# Substitutions in an antibody Fv against Streptococcus mutans HYPE

The starting design is an antibody Fv that sits across an N-terminal loop and neighboring helices of its target, Huntington interacting protein HYPE from Streptococcus mutans. The target sequence may be one domain of that protein.

Target: MQEYSFKGVSNKEEKVFKQVQKYLAKHDFIRGKELQELAALSPVSSRRYLTKFTQLGLLDSKGSNSNRDRRYQSKENS

Starting design: VH: QVQLVESGGGVVQPGRSLRLSCAASGFTISDYHMHWIRQSPGKGLEWVAIIWAGGNNKYYADSVKGRFTISRDNSKNTLYLQMNSLRAEDTAVYYCAKDLGKYPYELGYLAVWGQGTTVTVSS VL: DIQMTQSPSTLSTSVGDRVTITCRASQSVMSRFAWYQQKPGKAPKLLIYKAKRLQSGVPSRFSGSGSGTEFTLTISSLQPDDFATYYCQQGIFSLTFGQGTKLEIK

Here is the predicted structure of the unmutated complex.
């Protein structure tokens, strides 16, 4: 049975976030297309994960309203 | 002044039930995320359960899932923990705690704690 | 699960000393990190949240630093009221505590 943390985050979502962190250690930002390749996810799932991590205050997003062009980076000071 | 007061602890046999209460004053309990934390010599401080502000989102530690239920009664400004099928390893001091933040991105900082109520589960 | 390991487990010290307590997380928790103080028979009290922010009513001799996996709590000049057990806590996804550091009179 899938477990959810006190923030409503699953084990799968936590593993994806670790992959995002590893990528951002070597790159200035990540977009949905990079996460698709990095974690073998659909475009819809990649956008959903990045949006959730942003809502949790783990990432910042900047750029256009286009999901394809939106850039995400770590939120270090909040 | 914000205050939390727990009650309902006691000594019970394994397999029995207890309900803990946490009376809140100085704030509206439904406006904040509320937690139960327990402390024992064997496992130290251990998070038990949360109920999110505003809604009915509830999450539990694996060790208590299916046995414990967190709830609140907004008319009494009171948080509850229903503990069923109690085991020896549930023996601990139980604290209720108010989260510092109201939003998901601020979750996880336990700003106000009650003084605790002791639950002892033994034969 | 993210394990939180504090060092030292016990620290013997004197009033007026500068005290440093450390906490290591088994994986990055960013700045989703807090310190608590607990005295015998009492509940823990929040001292520091978001790794570095001082909670209201906490004396300025307390400070926190670190991010990611390594964090420190510093008491610049120890006072008699500071003898207690200190716990670190992470909250990036799960909520877990360190085993505690007991600060004792030398």

All structures here are computed, and each change in binding is a prediction that no measurement has confirmed. Numbering runs sequentially along each chain and follows no antibody scheme.

Target F6 lies among heavy-chain W47, I50, Y59 and L107 and light-chain L95. Heavy-chain W52 and light-chain G91, I92 and F93 hydrogen-bond to the loop around it, while light-chain M30 and F93 cover target F17 and L58. Each mutant is built on and compared with the best design so far, called the reference.

## Heavy-chain P to V at position 104; light-chain M to I at 30 and F to W at 93

Heavy-chain P104 grazes target Q55 and L56, and light-chain M30 rests on F17 and L58. Light-chain F93 lies against target V9, E14, F17 and L58, its backbone hydrogen-bonded to S5. With these substitutions in place, the binder is predicted to underperform the reference by a wide margin.

I30 and W93 keep their partners, W93 adds a backbone bond to target F6, and V104 brushes K7 and L56. These contacts do not explain the loss.

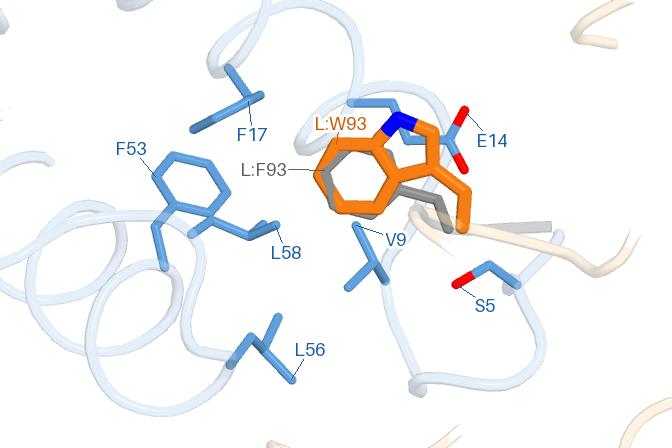
Light-chain F to W at position 93 near target V9, E14, F17 and L58, with the old side chain gray, the new one orange and target residues blue. These views use one predicted model apiece and draw its polar contacts as dashes; a bond that most other predictions lack is treated as absent in the text.

## Heavy-chain I to W at position 50 and L to W at 107; light-chain K to Q at 50

Heavy-chain I50 and L107 both meet target F6, and L107 also meets K7. Light-chain K50 skims target S78. In silico, this mutant's affinity declines relative to the reference.

W50 still contacts F6, but W107 only brushes Q55 and Q50 has no lasting partner. Heavy-chain W52 and Y59 both lose their contact with F6, suggesting that the added bulk together unsettles its pocket.

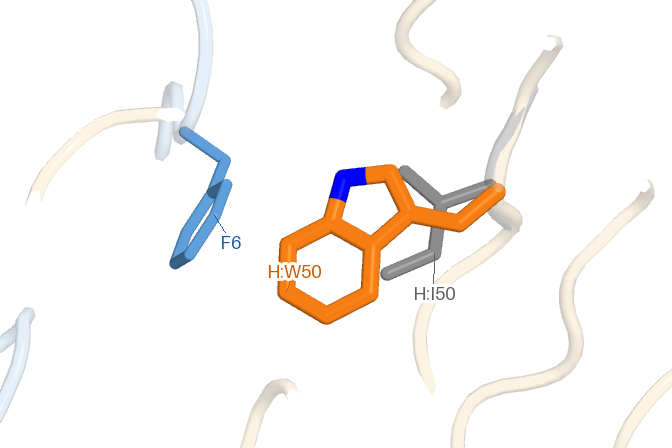
Heavy-chain I to W at position 50 beside target F6, with the old binder laid onto the new pose.

## Heavy-chain Y to H at position 59; light-chain F to I at 93

Heavy-chain Y59 stretches over target Y4, S5, F6 and G8, while light-chain F93 covers the patch around F17. The pair of substitutions is predicted to weaken affinity sharply.

The mutant has no reliable placement on the target. Shrinking both aromatic side chains may remove too much of the surface that holds the loop.

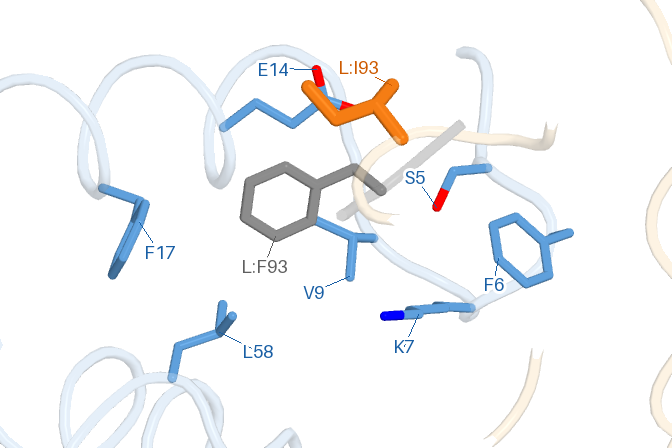
Light-chain F to I at position 93 near target V9, E14, F17 and L58, with the mutant laid onto the reference pose.

## Heavy-chain Y to W at position 59; light-chain S to Y at 28 and M to I at 30

Heavy-chain Y59 lines the target loop, light-chain S28 grazes Q21, and light-chain M30 contacts F17 and L58. In this binder, the substitutions greatly reduce predicted binding.

No dependable pose emerges, so the cause is unclear. Keeping position 59 aromatic is not enough in this combination.

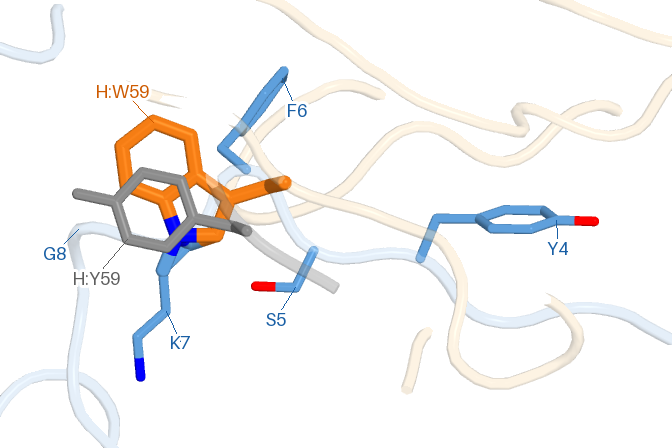
Heavy-chain Y to W at position 59 beside target Y4 through G8.

## Heavy-chain Y to H at position 59 and Y to F at 105; light-chain S to A at 28

Heavy-chain Y59 again starts against the loop, heavy-chain Y105 against target L56, and light-chain S28 just within reach of Q21. With these substitutions, the modelled binder underperforms the reference.

H59 hydrogen-bonds to the backbone of target S5 and contacts S5 and F6, but gives up Y4 and G8. F105 stays on L56, and A28 has no steady partner. The new bond may not repay the lost coverage.

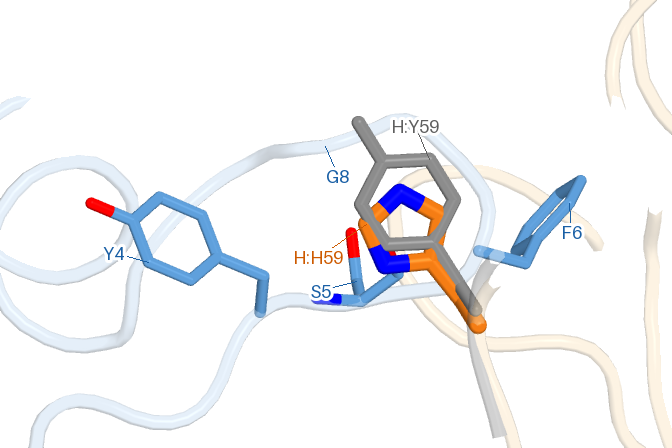
Heavy-chain Y to H at position 59 with target Y4, S5, F6 and G8.

## Heavy-chain L to F at position 107; light-chain S to R at 28 and F to E at 93

Heavy-chain L107 contacts target F6 and K7, light-chain S28 skims Q21, and light-chain F93 sits on V9, E14, F17 and L58. Computed affinity falls far below that of the reference.

The mutant cannot be placed with confidence. E93 is a plausible culprit, since it would bring negative charge to a largely nonpolar patch beside target E14.

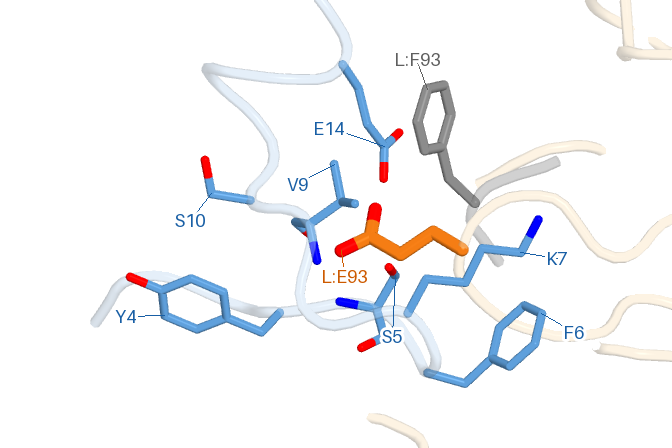
Light-chain F to E at position 93 near target S5, V9 and E14, with the mutant laid onto the reference pose.

## Heavy-chain Y to F at position 105 and G to I at 108

In CDR-H3, Y105 leans on target L56 and G108 grazes F6. These substitutions are predicted to weaken affinity for the target.

F105 contacts L56 and G57, and I108 now presses on F6, so the contacts offer no explanation. Glycine may allow a loop shape that branched isoleucine resists.

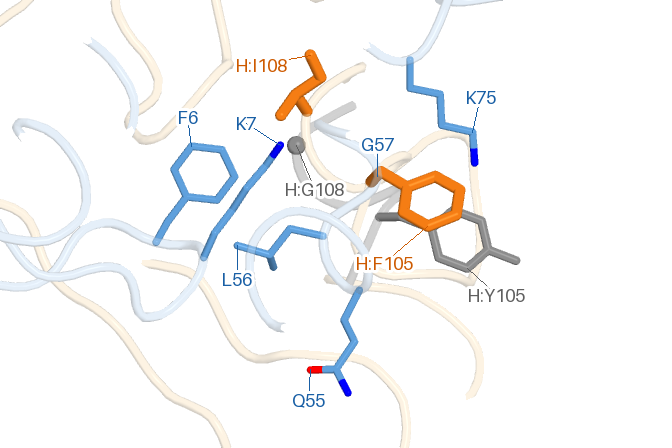
Heavy-chain Y to F at position 105 and G to I at 108, with target F6, K7, L56 and G57.

## Heavy-chain Y to E at position 105; light-chain I to L at 92 and L to I at 95

Heavy-chain Y105 contacts target L56. Light-chain I92 touches L58 and bonds through its backbone to K7, and light-chain L95 borders F6. In this binder, the substitutions boost predicted binding, and all three carry forward into the new reference.

E105 only skims L56 and G57, while heavy-chain P104 settles onto L56. L92 keeps the K7 bond but leaves L58, and I95 stays on F6. Glutamate may suit the lysine-rich surface nearby, though no salt bridge appears and no substitution can be credited alone.

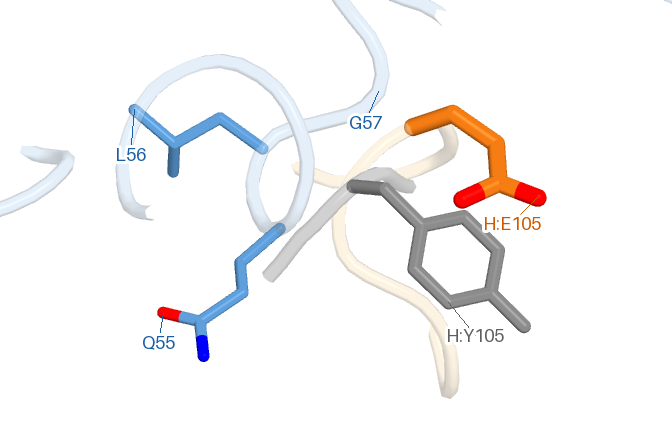
Heavy-chain Y to E at position 105 near target Q55, L56 and G57.

## Heavy-chain L to W at position 107; light-chain S to R at 31

Heavy-chain L107 lies against target F6 and K7, and light-chain S31 grazes E76 and N77. With both substitutions in place, the binder is predicted to outperform the reference, and it becomes the new one.

R31 rests on N77, while W107 only brushes F6, K7 and L56. Light-chain F93 gains a backbone bond to F6, and heavy-chain W52 loses contact with G8. Arginine's reach and the added bond may both help. W107 also appeared in a mutant predicted to be weaker, so its own value is uncertain.

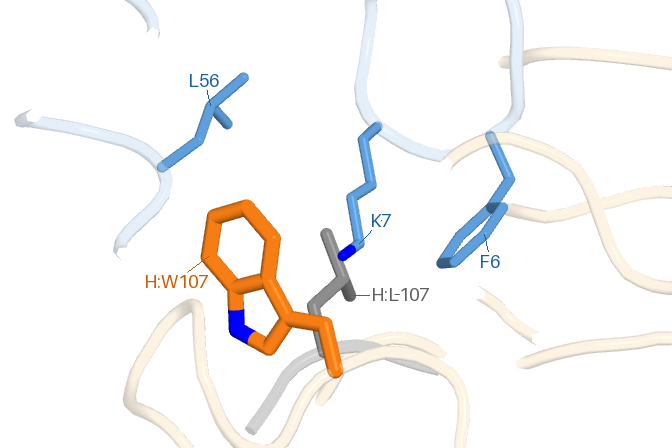
Heavy-chain L to W at position 107 with target F6, K7 and L56.

## Heavy-chain I to L at position 50; light-chain S to G at 28 and F to L at 93

Heavy-chain I50 flanks target F6 and light-chain S28 skims Q21. Light-chain F93 spans V9, E14, F17 and L58, with backbone bonds to S5 and F6. In silico, this mutant's affinity drops steeply relative to the reference.

L50 and G28 keep their partners. L93 retains both bonds but no longer reaches F17 or L58. Light-chain L92 picks up F17, yet M30 loses it and G91 loses its bond to K7. Leucine seems too small to fill this patch.

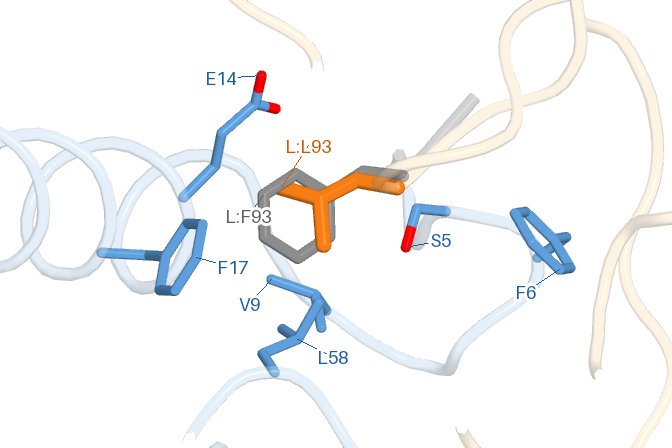
Light-chain F to L at position 93 with target V9, E14, F17 and L58.

## Heavy-chain Y to K at position 59; light-chain F to K at 93

Heavy-chain Y59 covers the loop around target F6, and light-chain F93 covers the F17 patch. The two lysines are predicted to weaken affinity severely.

No trustworthy pose is found. Flexible, charged side chains probably replace these flat rings poorly, even with acidic target E14 nearby.

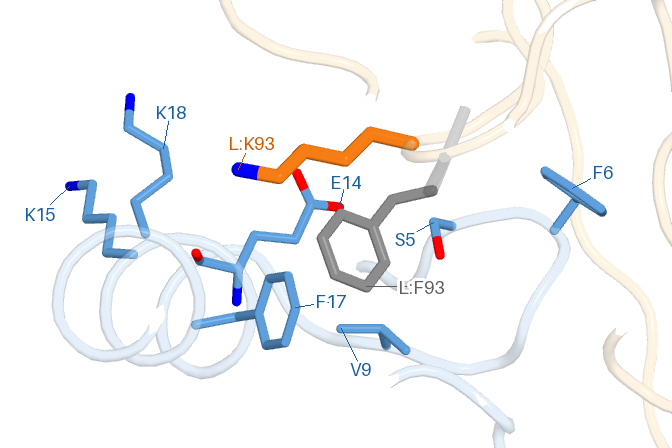
Light-chain F to K at position 93 near target V9, E14, F17 and K18, with the mutant laid onto the reference pose.

## Heavy-chain Y to H at position 59; light-chain K to Y at 50 and I to F at 95

Heavy-chain Y59 contacts target Y4, S5, F6 and G8, light-chain I95 contacts F6, and light-chain K50 now has no steady partner. In this binder, the substitutions reduce computed binding.

F95 stays on F6, Y50 brushes K75 and E76, and light-chain R31 gains a backbone bond to E76. H59 again trades Y4 and G8 for a bond to S5, which supports the idea that tyrosine's coverage matters more.

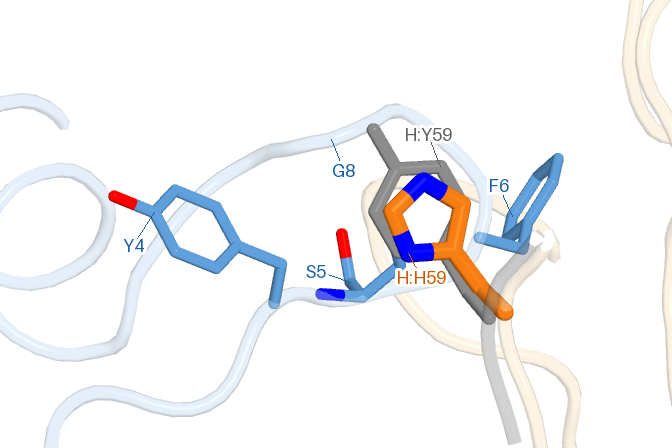
Heavy-chain Y to H at position 59 beside target Y4, S5, F6 and G8.

## Heavy-chain Y to K at position 59 and G to L at 108; light-chain R to K at 31

Heavy-chain Y59 lies along the loop, heavy-chain G108 grazes target F6, and light-chain R31 rests on N77. With these substitutions, the binder is expected to fall far short of the reference.

The pose shifts. K59 forms a salt bridge with target E14, K31 makes a backbone bond with S78, and L108 has no steady contact. Heavy-chain W47 and I50 leave F6, and W52 swaps its bond there for packing while N57 bonds instead. The salt bridge seems a poor exchange for the original pocket.

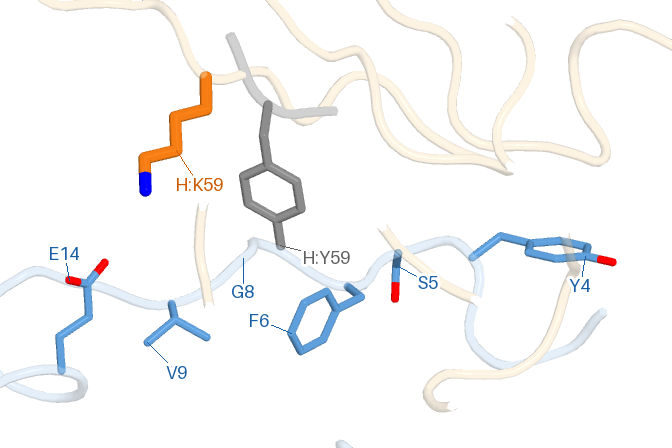
Heavy-chain Y to K at position 59 with target Y4, S5, F6, G8 and E14.

## Heavy-chain P to F at position 104; light-chain K to A at 50

Heavy-chain P104 sits on target L56, and light-chain K50 makes no lasting contact. In silico, this mutant's affinity declines sharply relative to the reference.

F104 contacts Q55 and L56, heavy-chain W107 settles on K7, and A50 stays clear. Light-chain F93 loses its bond to F6, but the contacts hardly explain so large a drop. Both replacements of P104 accompany large predicted losses, so proline's rigidity may shape CDR-H3.

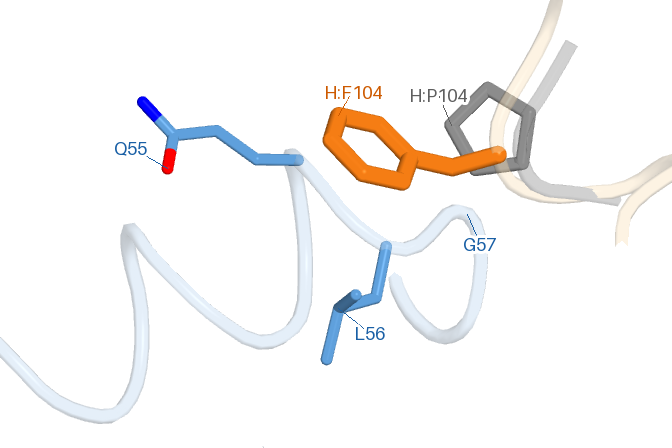
Heavy-chain P to F at position 104 near target Q55, L56 and G57.

## Heavy-chain W to V at position 52; light-chain R to S at 53

Heavy-chain W52 hydrogen-bonds to the backbone of target F6 and lies against K7. Light-chain R53 has no steady partner in this reference. The pair is predicted to weaken affinity greatly.

Neither new residue holds a target contact. The likelier cause is V52, which lacks tryptophan's broad ring and hydrogen-bond donor.

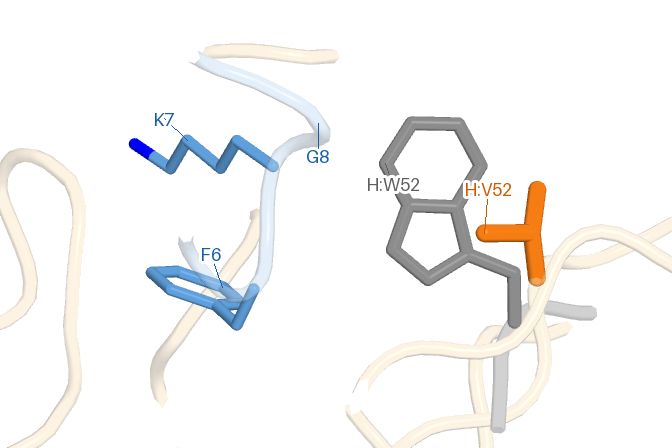
Heavy-chain W to V at position 52 with target F6, K7 and G8.

## The resulting design

The best design combines heavy-chain Y to E at position 105 and L to W at 107 with light-chain S to R at 31, I to L at 92 and L to I at 95. It is predicted to bind far better than the starting design, with moderate confidence in the modelled interface.

Final design: VH: QVQLVESGGGVVQPGRSLRLSCAASGFTISDYHMHWIRQSPGKGLEWVAIIWAGGNNKYYADSVKGRFTISRDNSKNTLYLQMNSLRAEDTAVYYCAKDLGKYPEEWGYLAVWGQGTTVTVSS VL: DIQMTQSPSTLSTSVGDRVTITCRASQSVMRRFAWYQQKPGKAPKLLIYKAKRLQSGVPSRFSGSGSGTEFTLTISSLQPDDFATYYCQQGLFSITFGQGTKLEIK

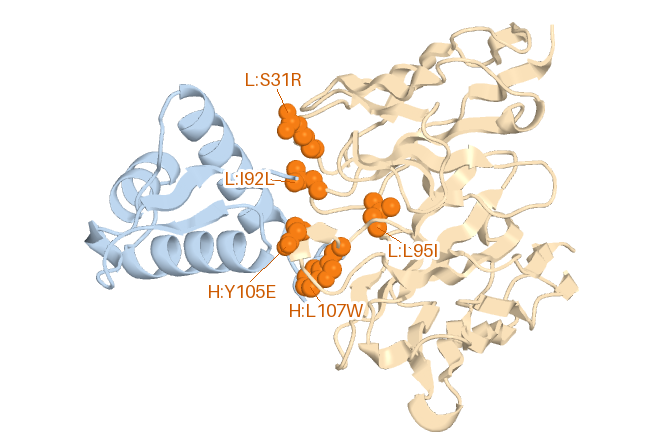
The final complex, with the target pale blue, the binder pale orange and side chains that differ from the start as orange spheres.

## What this target wants from a binder

The predictions favor enclosing target F6 with heavy-chain W47, I50 and Y59 and an aliphatic residue at light-chain 95. Heavy-chain W52 and the backbone of light-chain 91 to 93 secure the loop with hydrogen bonds. The F17 and L58 patch appears to prefer phenylalanine at light-chain 93, with methionine at 30. At the edges, the favored combination has proline at heavy-chain 104 against L56, glutamate at heavy-chain 105 and arginine at light-chain 31 against N77.

The predictions argue against replacing heavy-chain Y59 or light-chain F93, especially with charged residues, and against shrinking heavy-chain W52 or giving up heavy-chain P104 or G108. Every mutant combines substitutions, so these preferences are inferences, firmest at the repeatedly varied heavy-chain 59 and light-chain 93.